Designing an antibody Fv against GroES

How does a binder grip a surface that water already suits? This site on the co-chaperonin GroES mixes acidic, basic and neutral polar groups with a glycine-rich loop, a tyrosine and a leucine. Any polar group that becomes buried gives up water and needs a partner in return.

The target sequence is: MKIRPLHDRVLVKRQEVESKSAGGIVLTGSAAGKSTRGTVTAVGKGRVLDNGDIKPLDVKVGDVVIFNEGYGAKTEKIDNEELLILTESDILAIVE

The starting Fv is: VH: QITLKESGPTLVKPTQTLTLTCTVSGFSLTEYIVHWIRQPPGKALEWLGVILTDGKTYYNAAFMSRLTITKDNSKNQVVLTMNNMDPVDTATYYCARDLNGKGYFEYWGQGTLVTVSS VL: DIQMTQSPSSLSASVGDRVTITCKASQDIFKYVAWYQQKPGKAPKLLIYDASILHTGVPDRFSGSGYGTDFTFTISSLQPEDIATYFCQQRFSRPPTFGQGTKLEIK

This is the structural model for those sequences.
Amino acid sequence: MKIRPLHDRVLVKRQEVESKSAGGIVLTGSAAGKSTRGTVTAVGKGRVLDNGDIKPLDVKVGDVVIFNEGYGAKTEKIDNEELLILTESDILAIVE
Amino acid sequence: QITLKESGPTLVKPTQTLTLTCTVSGFSLTEYIVHWIRQPPGKALEWLGVILTDGKTYYNAAFMSRLTITKDNSKNQVVLTMNNMDPVDTATYYCARDLNGKGYFEYWGQGTLVTVSS
Amino acid sequence: DIQMTQSPSSLSASVGDRVTITCKASQDIFKYVAWYQQKPGKAPKLLIYDASILHTGVPDRFSGSGYGTDFTFTISSLQPEDIATYFCQQRFSRPPTFGQGTKLEIK
């Protein structure tokens, strides 16, 4: 089953094991400045602006992202995998 | 229509336990989460805690020793219990629905003023 | 806890004026700030979240900007119904915390 998120929504598969980067950035999400990491599996077409134009998302399928899910993002189970349904604004960074 | 309404006593004596009920309408507590926030007279808002869709709770560390939040999904109710009330706990108490779990408060109840005095 | 410091504490302006209120976080909160309007005796109303996104139904004379520690809330052309206290809120870390507010009056 394939799901395409609408507008500025992004599907993310949460990474199971947290780690620190080689540069010392703490990538886990309980302290200030920390977040959860995951892989983007689907992206919406973009945010619809008041004038009807679409602002495309800055993230692409396959990107590894750092995100902040607040008090828990909504999830959907697809092909026995749990995916987070985030908005682009929940994504802090793309790991390159 | 998304609504939240706080109900309960408006006057409480020091050391007593406060119980407030937030009754919600227009959405399901199985899908949306509700926070409790208070505002002492003339002061900034203070976040008290949240109950998630699965019943997990998070509390502000300043209050967590005397604070309990529960809910009944079938009755559309979220209940705040706060033990050992003190005059400094005098405030307007609000319940509020979270914006998609982000930690912003998109819909608020009208608030109920709770006065703690002997 | 992250402290949110607003300025000014109060201000007076005329209908049609551009009004700017600032909020400073005690640490980097990226874009994770909201702005609320609270009229006397009423609950707060969410205007802006994630620094710059207007909540549904909010007039476009309201705007927000900023990243990191310094955030700005602007009313481009003040209307009589905008008399209220405005305050910021961070959601970067628990507990979410609020500014003390800015009382806005119309001359």

All structures and binding effects described here come from computation rather than measurement. Numbering is sequential along each chain, and binder residues are marked heavy or light.

The starting design, the first running best, has no reliable pose from which to read contacts. How do heavy I33→L and light F30→I, K31→Y and R91→G together affect affinity?

Prediction: Affinity decreases. The pose remains uncertain, so contacts cannot explain why.

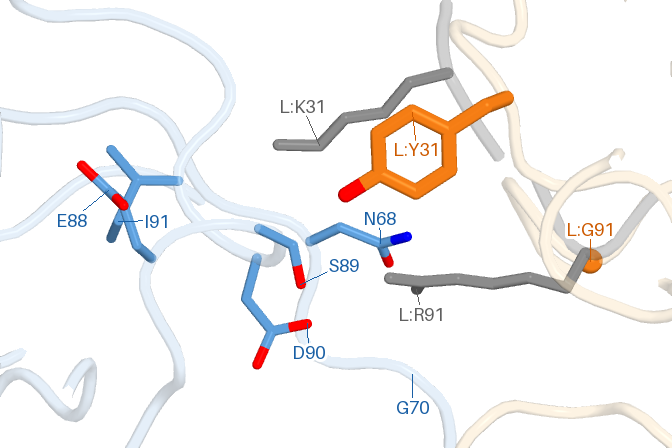
Light K31→Y and R91→G near target N68, S89 and D90, with old side chains gray, new ones orange and target residues blue. Here and below, any dashes link polar atoms that lie close in one sampled model; the description keeps to bonds found in a majority of the models.

Does heavy D98→T, removing a CDR-H3 charge with no established partner, push affinity up or down?

Prediction: Down. Neither version settles convincingly on the target, leaving the cause open.

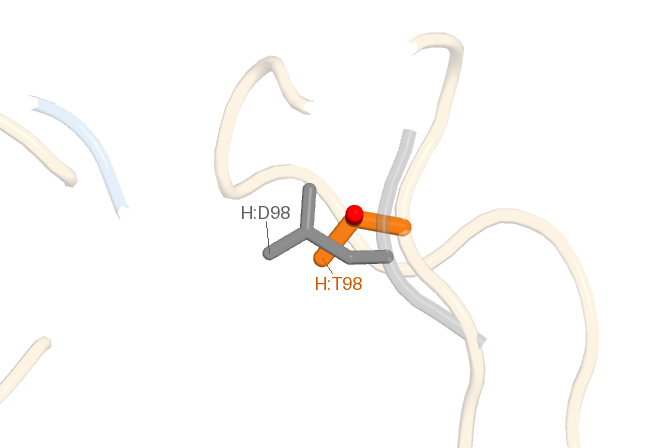
Heavy D98→T, with the old binder laid onto the new pose.

Good or bad for binding: light F92→V with R94→K, two CDR-L3 positions whose contacts are unknown?

Prediction: Neither good nor bad. The placement stays unresolved, and the starting design is kept.

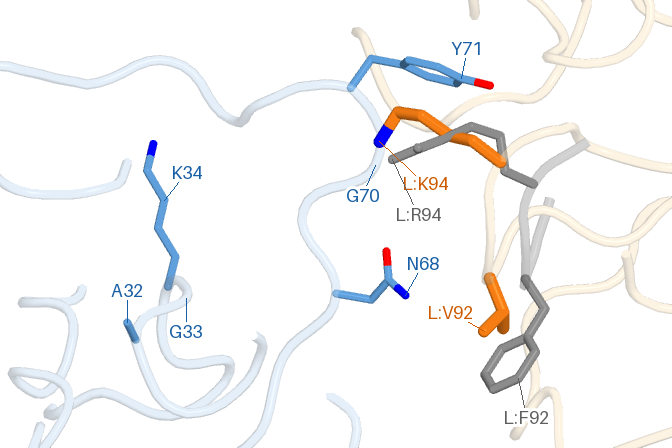
Light R94→K and F92→V near target A32, N68 and Y71.

Is a candidate with heavy K102→L and light F92→T, again replacing residues without known partners, a stronger binder?

Prediction: No, it is weaker. A charge and an aromatic ring go, but no dependable structure shows which matters.

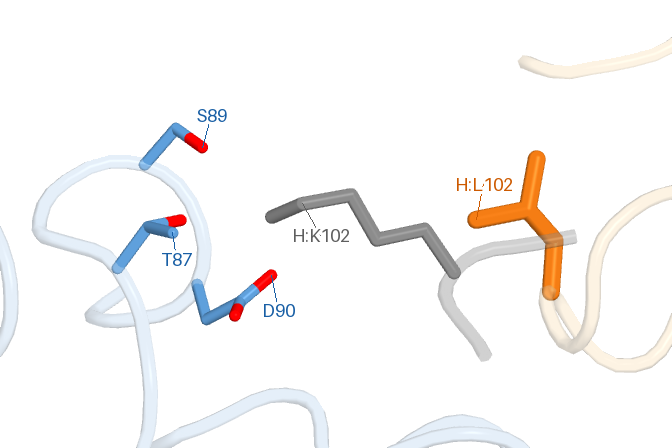
Heavy K102→L near target T87, S89 and D90.

In what direction, if any, does light Y32→H, at a CDR-L1 position with no assignable contacts, move binding?

Prediction: Sharply upward, and this becomes the running best. A well-defined pose appears, with the histidine resting against target N68 and hydrogen-bonding to the backbone of target S89. The smaller ring probably fits this polar spot better than tyrosine.

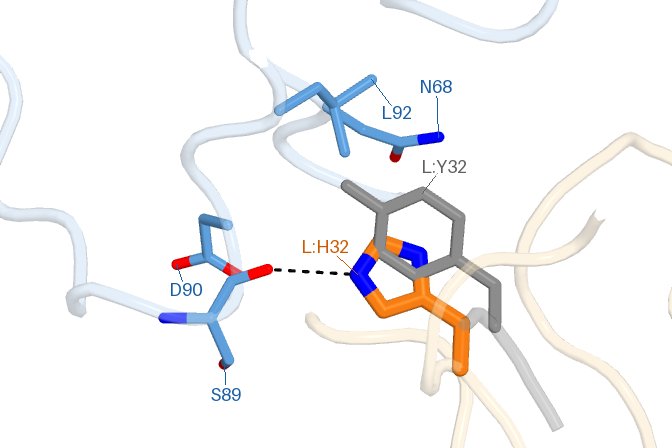
Light Y32→H near target N68, S89, D90 and L92.

What does light H32→L do to affinity, given the histidine's contacts with target N68 and S89?

Prediction: Affinity decreases. Leucine lies against target N68 and L92 but cannot make the S89 hydrogen bond. Heavy L52 gains contact with target Y71, while heavy E31 loses its backbone bond to target K74. In this design, the lost bonds seem to outweigh the added packing.

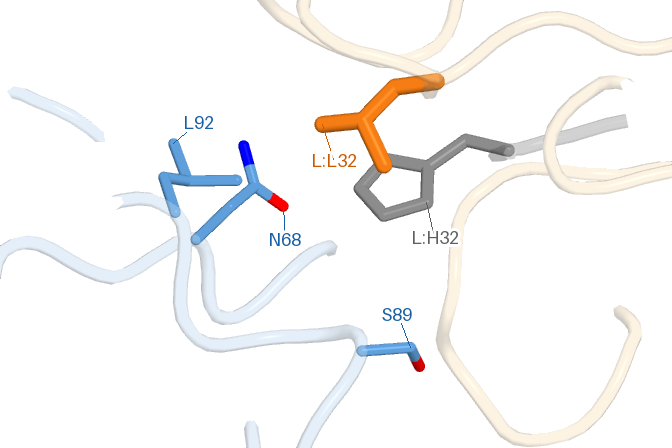
Light H32→L near target N68, S89 and L92.

Heavy I33 and V50 both touch target Y71. Do heavy I33→Y and V50→L push affinity up or down?

Prediction: Down. The leucine keeps contact with target Y71 and light P96 joins it, but the new tyrosine instead touches target G72 and bonds to its backbone. Larger side chains may spoil the fit around the target's ring, though neither substitution is isolated.

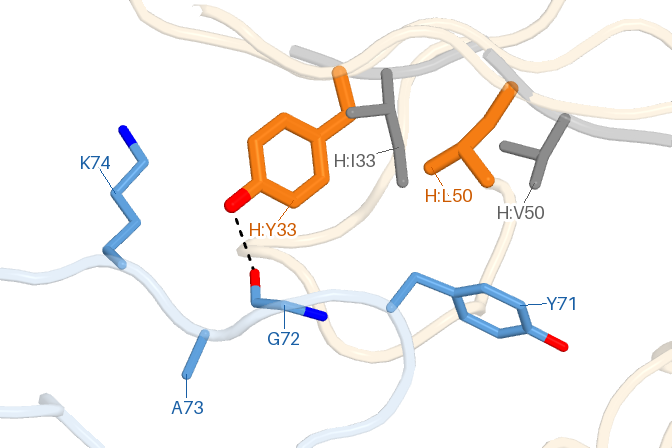
Heavy I33→Y and V50→L near target Y71 and G72.

Light S52 and I53, in CDR-L2, make no lasting target contact. Good or bad for binding: light S52→D with I53→R?

Prediction: Good, and both are carried forward. The aspartate forms a salt bridge with target R47, and the arginine bridges to target D8 while lying against R47. Heavy L52 also meets target Y71. The new pairs apparently outweigh the like charges now close together: light R53 and K31 near target R47, and light D50 near target D90.

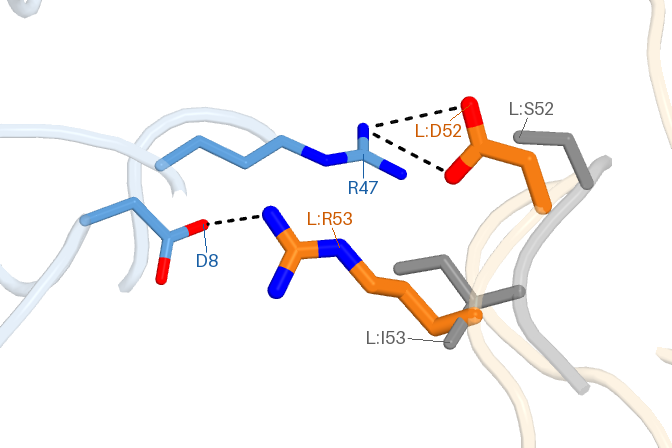
Light I53→R and S52→D near target D8 and R47.

Heavy K102 hydrogen-bonds to target T87 and pairs with target D90, while light R53 pairs with target D8. Is the candidate with heavy K102→L and light R53→I stronger?

Prediction: No, it is far weaker, and no longer has a reliable pose. Removing partners for two target acids at once is the likely cause.

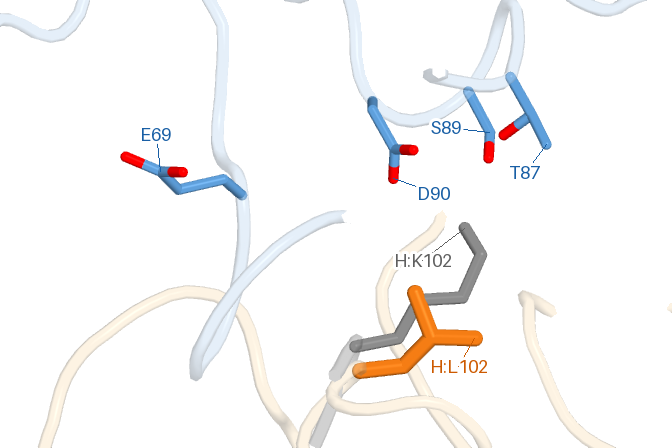
Heavy K102→L near target E69, T87, S89 and D90.

Heavy L52 touches target Y71, and light R91 bonds to target N68 and D90. Which way, if any, do heavy L52→V and light R91→G move binding?

Prediction: Downward. Valine still reaches target Y71, but glycine replaces none of the arginine's bonds, and neighbouring packing on target N68 and S89 disappears. This suggests, without isolating it, that the arginine is the greater loss.

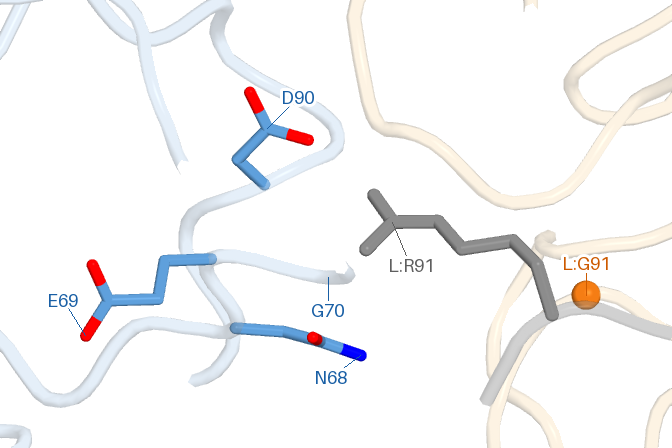
Light R91→G near target N68 and D90.

Light F92 hydrogen-bonds through its backbone to target N68. How does light F92→L affect affinity?

Prediction: Affinity decreases. That bond survives, but light R91 loses its bond to the backbone of target N68. The aromatic ring may help position CDR-L3.

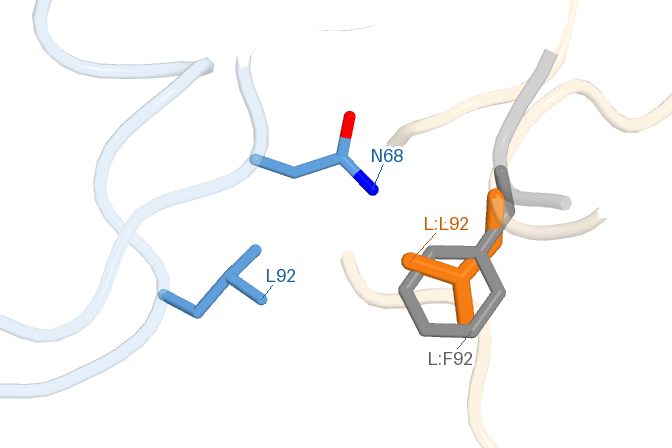
Light F92→L near target N68 and L92.

Light H32 still contacts target N68 and S89. With the CDR-L2 salt bridges now present, does light H32→L push affinity up or down?

Prediction: Neither direction, it seems, and histidine stays. Leucine touches target N68, while hydrogen bonds to target S89 and the N68 backbone are lost. The added salt bridges may make those bonds less necessary.

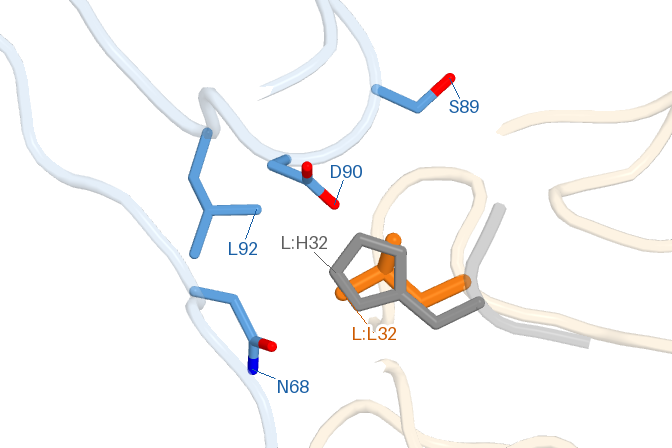
Light H32→L near target N68, S89, D90 and L92.

Good or bad for binding: heavy I33→Y with V50→M, replacing two residues that flank target Y71?

Prediction: Bad. The tyrosine again bonds to target G72. Methionine and light S93, R94 and P96 contact target Y71, but heavy H35 and L52 let go of it. The original, smaller pair probably cradles the ring better.

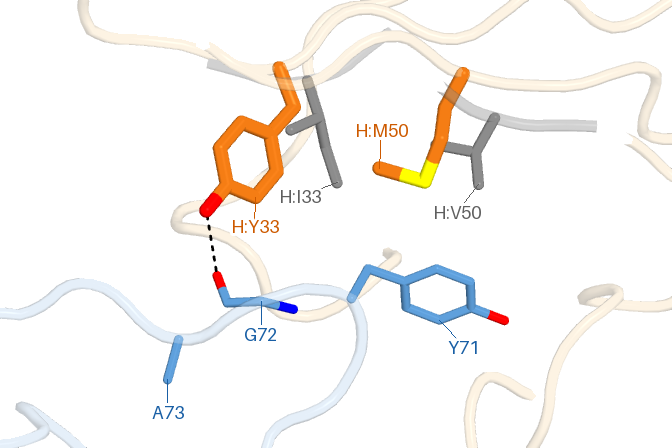
Heavy I33→Y and V50→M near target Y71, G72 and A73.

Heavy N100 grazes target G72 and K74, heavy G101 bonds to the target Y71 backbone, and heavy K102 and light R53 hold their salt bridges. Do heavy N100→G, G101→N and K102→R with light R53→I make a stronger binder?

Prediction: No, it binds about as well, and the running best stands. The new asparagine adds packing on target Y71 and a bond to the target G72 backbone, and arginine preserves the bridge to target D90. Bonds to target T87 and D8 disappear, so gains and losses may cancel.

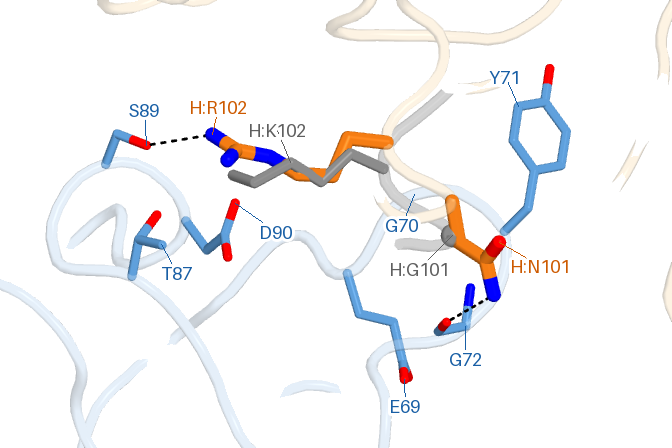
Heavy K102→R and G101→N near target Y71, G72, T87 and D90.

In what direction, if any, does heavy K102→N move binding, given the lysine's bonds to target T87 and D90?

Prediction: Downward. Asparagine loses both and only brushes target E69, G70 and Y71. This single substitution suggests that the position needs reach and positive charge.

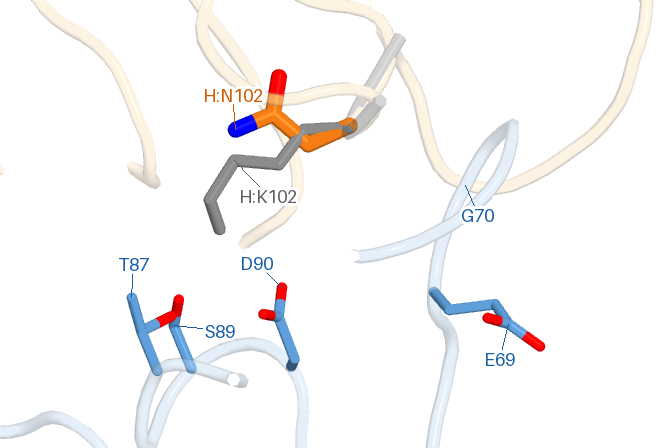
Heavy K102→N near target E69, G70, T87 and D90.

Heavy L52 rests against target Y71. What does heavy L52→W do to affinity?

Prediction: Affinity falls steeply. Tryptophan contacts target Y71 through K74, and heavy D54 gains a salt bridge to target K74, but the pose shifts and CDR-H3 loses its bonds to target Y71, T87 and D90. The bulky ring apparently levers the binder off more valuable contacts.

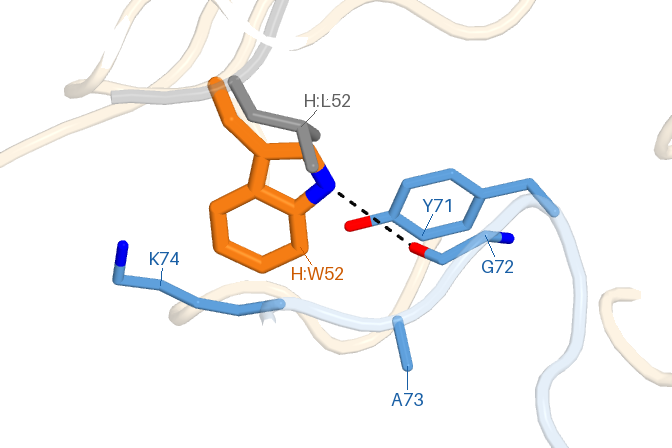
Heavy L52→W near target Y71 through K74, with the old binder laid onto the new pose.

Heavy G101 bonds to the target Y71 backbone, light R94 touches target A32, and heavy F105 and light L54 lack stable target contacts. Do heavy G101→N and F105→A with light L54→R and R94→K push affinity up or down?

Prediction: Up, and all four enter the running best. Asparagine keeps the backbone bond and adds one to target G72, arginine pairs with target D50, and lysine lies against target Y71. Alanine makes no lasting contact. The added polar bonds plausibly help, but no substitution can take sole credit.

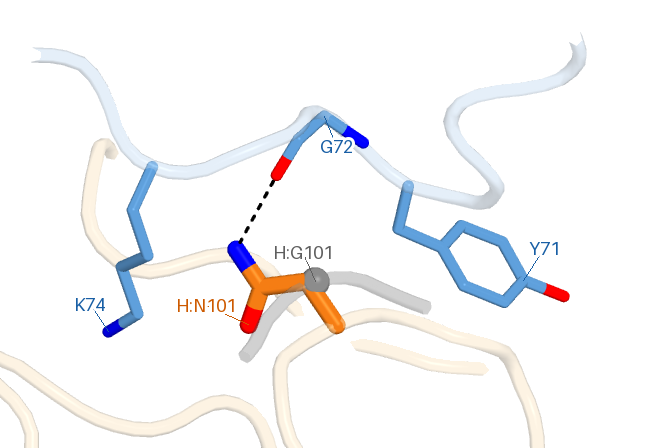
Heavy G101→N near target Y71, G72 and K74.

Light D52 and R54 pair with target R47 and D50, light F92 contacts target N68 and L92, and heavy D54 has no regular partner. Good or bad for binding: heavy D54→N with light D52→S, R54→L and F92→T?

Prediction: Very bad. Both salt bridges vanish, and threonine keeps the backbone bond to target N68 but loses target L92. The asparagine remains unengaged. The combined light-chain losses probably explain the drop.

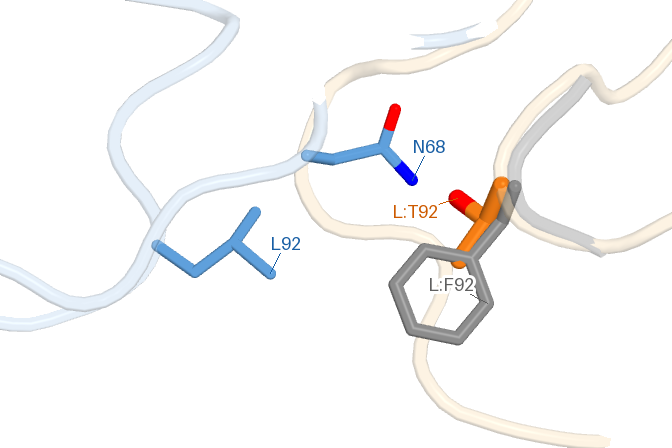
Light F92→T near target N68 and L92.

The overall best carries heavy G101→N and F105→A and light Y32→H, S52→D, I53→R, L54→R and R94→K. It has a confidently modelled interface and is predicted to bind far better than the start.

Its sequence is: VH: QITLKESGPTLVKPTQTLTLTCTVSGFSLTEYIVHWIRQPPGKALEWLGVILTDGKTYYNAAFMSRLTITKDNSKNQVVLTMNNMDPVDTATYYCARDLNNKGYAEYWGQGTLVTVSS VL: DIQMTQSPSSLSASVGDRVTITCKASQDIFKHVAWYQQKPGKAPKLLIYDADRRHTGVPDRFSGSGYGTDFTFTISSLQPEDIATYFCQQRFSKPPTFGQGTKLEIK

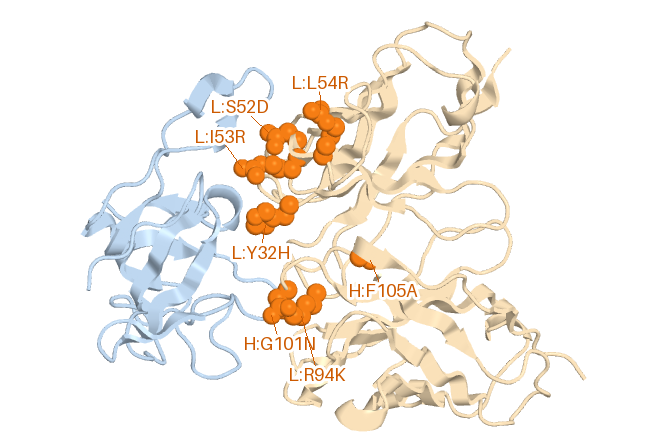
The final complex, with the target pale blue, the binder pale orange and side chains that differ from the start as orange spheres.

The predictions favor a snug cradle for target Y71, built from heavy I33, H35, V50, L52 and Y58, with heavy N101 bonding to the loop's backbone. They favor long, positive side chains at heavy 102 and light 91 facing target D90, and light D52, R53 and R54 matching the charges of target R47, D8 and D50. Near target N68 and L92, they prefer phenylalanine at light 92 and a compact residue at light 32, where leucine matches histidine only once the CDR-L2 bridges are present. They disfavor stripping away these charge pairs or crowding the Y71 cradle with larger aromatic rings, even when those rings make new contacts.